A tryptophan lies among acidic side chains on the surface of a HEAT repeat domain-containing protein from Pseudomonas xanthosomatis. That patch is the target site for a helical minibinder of 91 residues.

Target sequence: MKADQCGQGSMDEKIIKEFLRWIGETECSGWNEYYSEQVAKGLLPKFSSAEWIWLEQHIKTQPDYWVQRCVAALGDSRAPEGIPILKALLSSSNFDTQIMAASELDWSEAPIEEEYFSTVENILFRLPNEDHHLYPEIINLLKKSNPAQH

Starting binder: MIEELKKAIIESAKNMDAMQDFLKALYSAGPPESHPYIKFIGKILKKIRFKEVTEEQLKKLEERIKNAKDELIKKTLEAAYEVSKELIEKQ

Structure prediction before any mutation:
């Protein structure tokens, strides 16, 4: 009966279990650059499409700290499969998550579709004007998404 | 002073404890840890460590150097620029 996954191959449960362990199970679990590197360079390169589909769905139900740890690791990994996840997080309910996702998308140098222009513009608009110079990544991402930038 | 900062940046990229100590020294002496420039430096150090420096990264550094108010942060960014440029030239 359960021979199929969400459209493609079966998940590697061992890799998922390790991913969950490194991200941590509580906000009080340790998190620093070492943990982020283990996820970004040690585990995410092992993800097949099944694990990427799982992560895209799973992240939607996780607390903000967990999501933000994923954003950091996705950005550090530079995996192309992380780009759609980061783009979806531009509309996160958590403003810090939106800022982090926008920053990592700019750092990725990946293309960003014009459909995200108003979302990125809203992020910048909600920052005080005097602080905009502190966020050139978000300004740059906005330019990259601007329909008039050809 | 800039040569000493370059050596510290290179060591920080090789050793995670050194990276954390370097960042702590920066935000203890200058802007707080949450400040976007401190976070930017952390990202640069990781890019140097992963050998993922790019020309776009150099442009980001140039803009931050131009706008930096804190002298230690400005010098740190200038040192990071030189390390990044040298890495790009070796690619």

All structures here are computed, and effects on binding are inferred from those models without any measurement. The tryptophan is the target's W107, and the acids across the site include E33, E37, D76, E104, D106, E109 and E137. The binder meets them with its second, third and fourth helices and a loop. Mutations are always in the binder, and each variant is made from and compared with the parent, the best design so far.

Binder R49, on helix 3, lies against the target's E37 and forms a salt bridge with it. What does R49K do?

Prediction: Affinity is expected to fall. Lysine keeps both the packing and the salt bridge, so the contacts do not explain the difference. Arginine's broader charged group may simply pair better with this carboxylate.

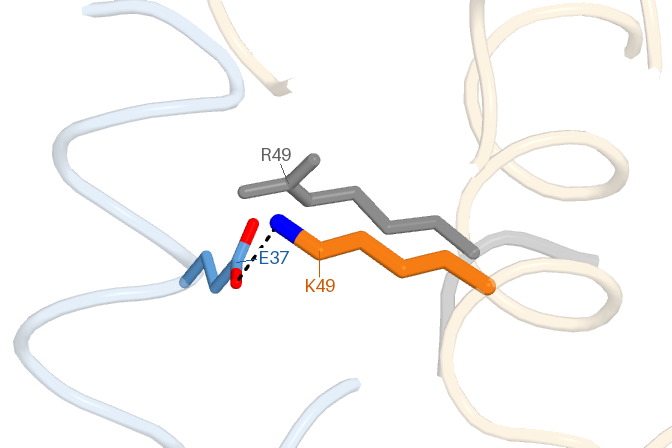
R49K beside target E37, with the old side chain in gray, the new one in orange and target residues in blue, as in all the close-ups. The close-ups each come from a single predicted structure, whose polar contacts are dashed; a bond that most other predictions lack is treated as absent in the text.

Also on helix 3, binder K43 forms salt bridges with the target's D76 and E104 while resting on W107. How does K43Y fare?

Prediction: Predicted affinity is much lower. Tyrosine still touches target W107 and hydrogen bonds to its backbone, but the salt bridges are gone, and binder I44 and K47 lose contact with the tryptophan. A neutral ring appears to be a poor exchange for a positive charge between acids.

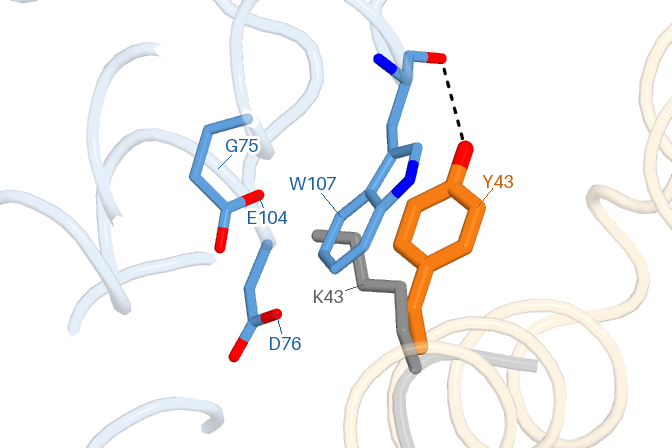
K43Y with target G75, D76, E104 and W107.

The ring of binder F50, on helix 3, sits against the target's E37, K41 and D76. What follows from F50K?

Prediction: The mutation is expected to reduce affinity sharply. Lysine only grazes target E37 and D76, and the salt bridge from binder E52 to target K41 disappears. Despite the nearby acids, this spot probably rewards the broad packing surface of a ring more than a positive charge.

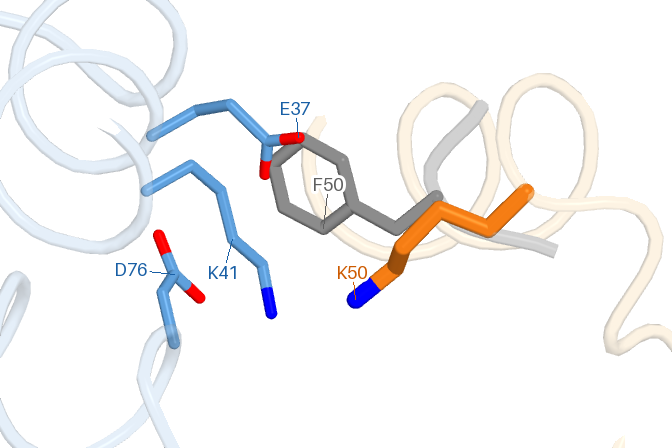
F50K with target E37, K41 and D76.

In the loop after helix 3, binder T54 touches the target's E109 and hydrogen bonds to it. What happens with T54V?

Prediction: Predicted affinity drops steeply, and the model cannot place the binder reliably. Valine is about the size of threonine but has no hydroxyl. That group might matter to the contact or to the shape of the loop, though the cause is uncertain without a dependable structure.

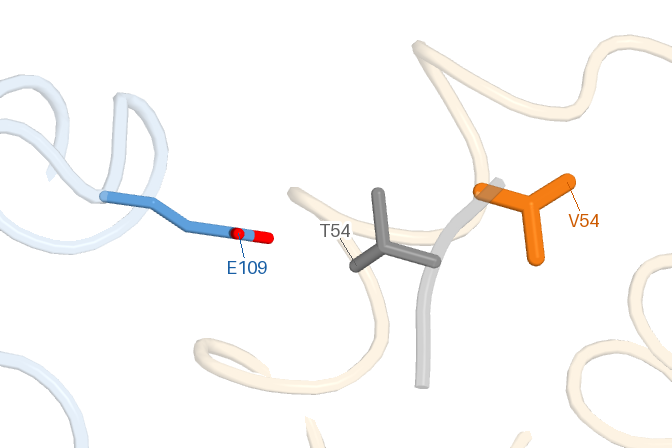
T54V overlaid on the parent's pose, near target E109.

Binder H35 just brushes the target's L134, K43 pairs with target D76 and E104, and loop residue E52 pairs with target K41. What is the combined effect of H35W, K43F and E52D?

Prediction: This variant is predicted to weaken binding greatly, and its placement is uncertain. Removing the charge at position 43 is a plausible contributor, given K43Y, but the bulkier tryptophan and shorter acid cannot be assessed separately.

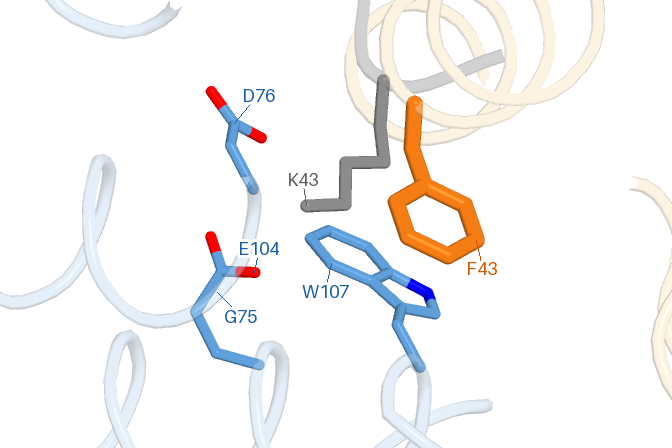
K43F, one of this variant's mutations, with target G75, D76, E104 and W107.

Binder K43 offers a hydrocarbon stem to the target's W107 and a charged tip to D76 and E104. How does K43L, on its own, compare?

Prediction: Predicted affinity falls a long way. Leucine keeps the contact with target W107 but cannot form salt bridges, and binder P36 loses touch with target Y135. As with tyrosine, packing on the tryptophan seems insufficient without the charge.

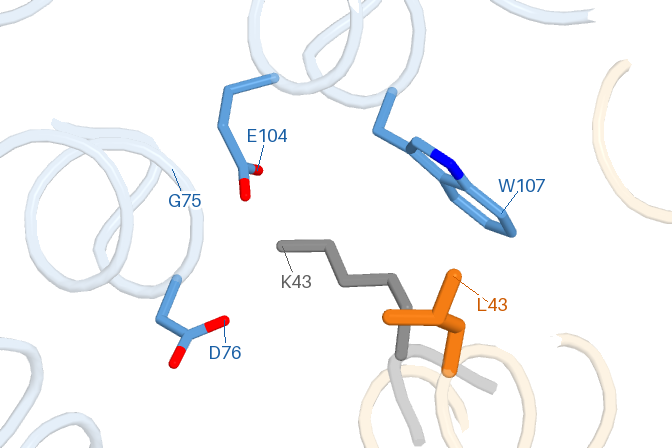
K43L with target G75, D76, E104 and W107.

Binder R49 pairs with the target's E37, and binder E52 with its K41. On helix 4, K60 pairs with target D106 and leans on W107. What do R49W, E52D and K60A do together?

Prediction: They are expected to reduce affinity severely, and no trustworthy arrangement of the complex emerges. The variant removes positive charges facing an acidic surface and shortens another salt-bridging side chain. Any or all of these changes could be responsible.

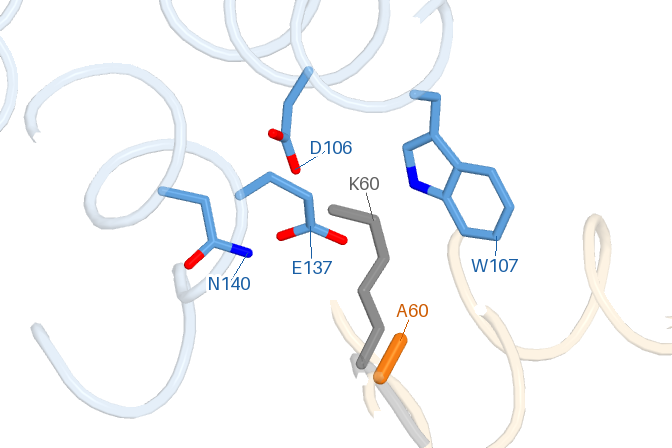
K60A, one of this variant's mutations, with target D106, W107, E137 and N140.

Binder F40, on helix 3, rests its ring on the target's W107. Where does F40R leave the design?

Prediction: Predicted affinity is far lower. Arginine forms a salt bridge with target E137 and a hydrogen bond to the backbone of L134, but position 40 no longer touches W107. The new polar contacts apparently cannot make up for the lost packing between aromatic rings.

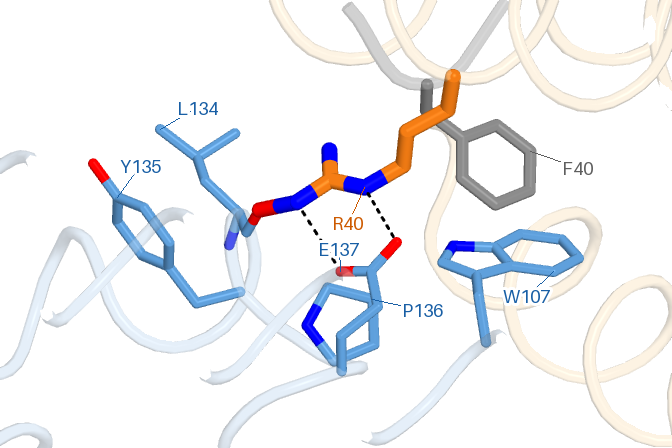
F40R with target W107, L134, Y135, P136 and E137.

On helix 4, binder E56 hydrogen bonds to the target's N140 and forms a salt bridge with K144. It also touches target E109 and lies near the negative charges of both that residue and D106. What does E56N bring?

Prediction: The mutation is expected to enhance affinity, and this variant becomes the parent. Asparagine keeps only the packing against target E109, while binder K60 gains a salt bridge with target E137. Relief of charge repulsion probably outweighs the lost bonds. Binder T54 also gives up its hydrogen bond to target E109, so that bond alone is unlikely to explain the T54V result.

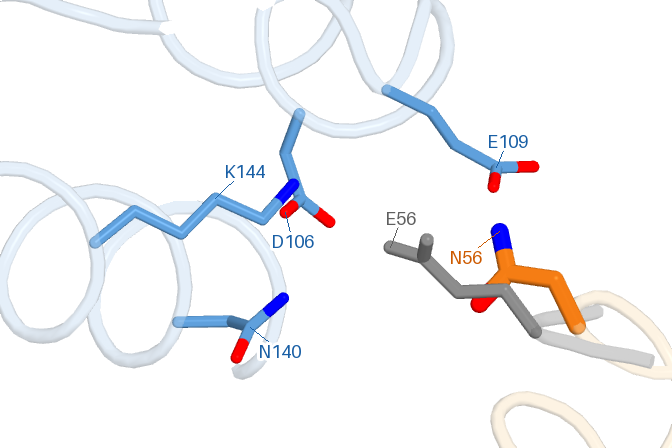
E56N with target D106, E109, N140 and K144.

Binder M19, on helix 2, touches the target's E33. On helix 3, K46 touches target E33 and pairs with D76, and K43 pairs with target D76 and E104. How does a variant with M19H, K43L and K46H compare with the new parent?

Prediction: Predicted affinity falls heavily, and the binder's position is left in doubt. Histidine is mostly uncharged at neutral pH, so target D76 probably loses its positive partners. K43L was already costly alone, which leaves the effect of either histidine unknown.

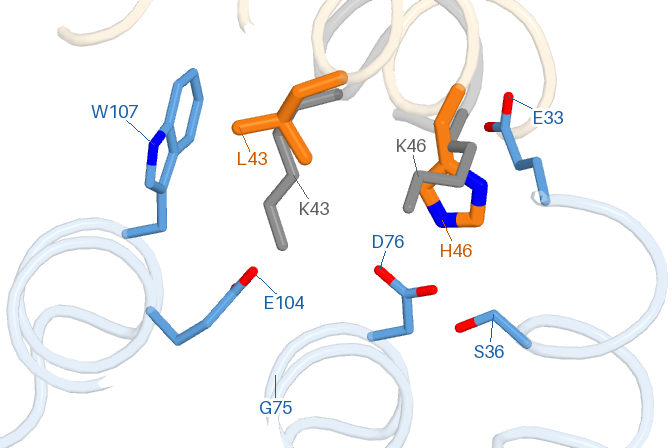
K46H and K43L with target E33, S36, G75, D76, E104 and W107.

Near the start of helix 3, binder P36 nestles against the target's L134 and Y135. What comes of P36H?

Prediction: Predicted affinity is about the same, and the parent is retained. Histidine preserves the packing and adds a hydrogen bond to target Y135. There seems to be room for a larger polar ring here, although an extra hydrogen bond need not bring a net gain.

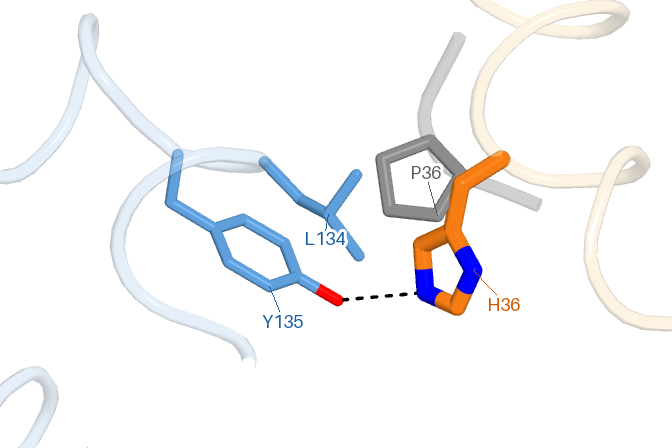
P36H with target L134 and Y135.

In the parent, binder Q20 on helix 2 touches the target's N32, and K43 pairs with target D76 and E104. Binder K60 pairs with target D106 and E137 and lies on W107. What results from Q20A, K43E and K60V?

Prediction: The set is predicted to weaken binding drastically, with no reliable model of the complex. Glutamate at position 43 would face acids, and valine at 60 cannot form salt bridges. Both are plausible causes, but this variant isolates none of its mutations.

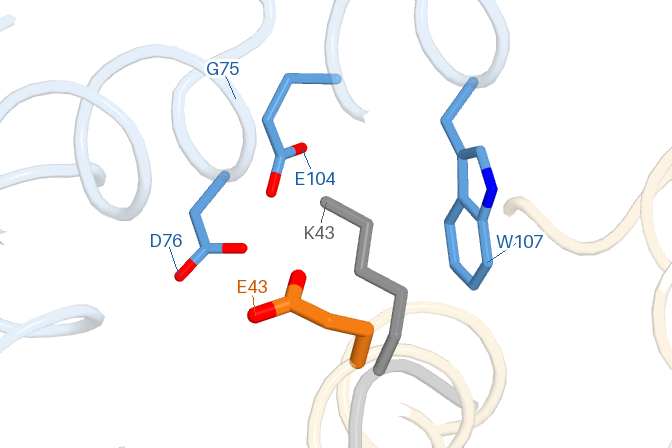
K43E, one of this variant's mutations, with target G75, D76, E104 and W107.

Binder L23, on helix 2, makes a packing contact with the target's E33. What is the effect of L23H?

Prediction: Predicted affinity is lower. Histidine hydrogen bonds to target E33, while binder M16 shifts its contact from that residue to target E37. Nonpolar packing along the glutamate may be worth more here than a bond to its tip.

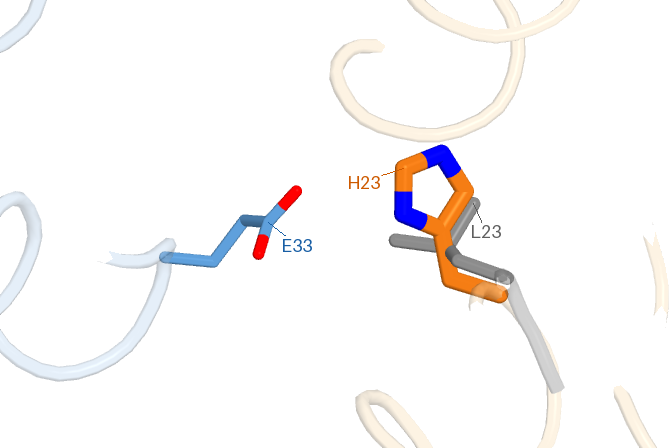
L23H beside target E33.

On helix 4, binder R64 lies against the target's P136 and forms a salt bridge with E137. How does R64F turn out?

Prediction: It is expected to reduce affinity greatly. Phenylalanine still packs against target P136, but the salt bridge is lost, as is the one from binder K60 to target E137. Leaving that acid without its positive partners is the likely cost, and renewed contacts from binder I44 and T54 do not offset it.

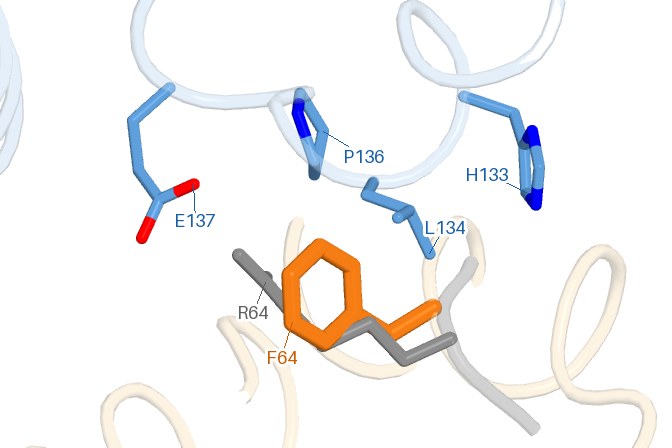
R64F with target H133, L134, P136 and E137.

Binder Q20 touches the target's N32, P36 lies against target L134 and Y135, and F50 against target E37, K41 and D76. What do Q20L, P36H and F50Y do in combination?

Prediction: Predicted affinity rises, and this variant becomes the parent. Leucine packs against target N32 and E33, and histidine keeps the proline's contacts while hydrogen bonding to the backbone of target L134. Tyrosine retains a ring against target E37 and K41 and adds a hydrogen bond to E37. Since P36H alone made little difference, the gain may come from the other mutations or from the combination, but no single one can be credited.

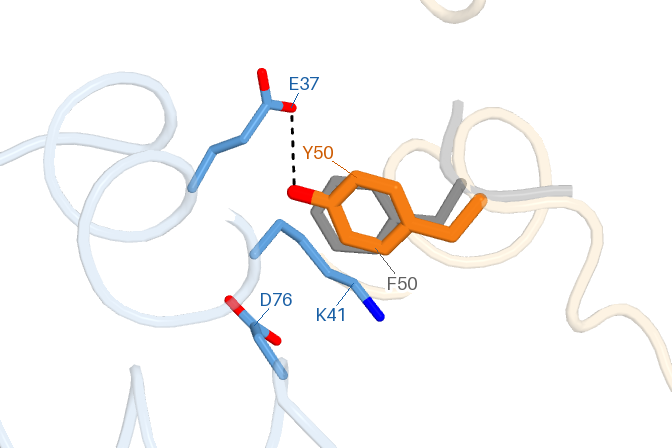
F50Y, one of this variant's mutations, with target E37, K41 and D76.

Binder Y50 now packs against the target's E37 and K41, with its hydroxyl bonded to E37. What does Y50R do?

Prediction: The mutation is predicted to weaken binding. Arginine forms a salt bridge with target D76 and a hydrogen bond to its backbone, but it leaves E37 and brings a positive charge close to target K41. Together with F50K, this suggests that an uncharged ring suits the position better than a basic side chain.

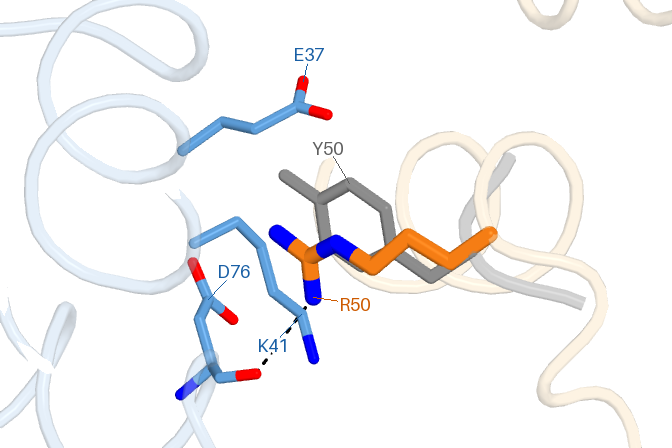
Y50R with target E37, K41 and D76.

The best design overall carries Q20L, P36H, F50Y and E56N. Its predicted affinity is far higher than that of the starting binder, and its interface is modelled with confidence.

Final binder: MIEELKKAIIESAKNMDAMLDFLKALYSAGPPESHHYIKFIGKILKKIRYKEVTENQLKKLEERIKNAKDELIKKTLEAAYEVSKELIEKQ

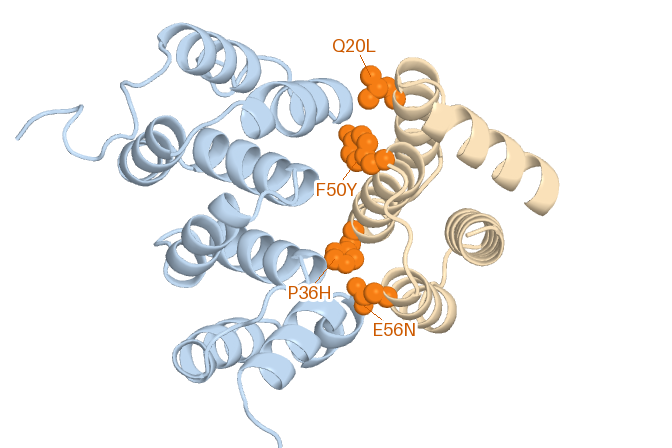
The whole final complex, with the target in pale blue, the binder in pale orange and the side chains that differ from the start as orange spheres.

For this target, the predictions favor aromatic packing on W107 surrounded by well-placed positive charges. The binder's best-supported needs are phenylalanine at 40 against the tryptophan, lysine at 43 for target D76 and E104, and arginine at 64 for target E137. Arginine is preferred to lysine at 49, opposite target E37. Binder K46 and K60 also form salt bridges, though they are changed only alongside other mutations.

Elsewhere on the binder, the models favor an aromatic ring at 50, leucine at 23, threonine at 54 and a neutral amide at 56, near target D106 and E109. Position 36 accepts proline or histidine, and leucine at 20 fits as part of the final combination. The predictions argue against an acid at 56, against removing the charge at 43 or 64, and against trading the packing at 23, 40 or 50 for a new hydrogen bond or salt bridge.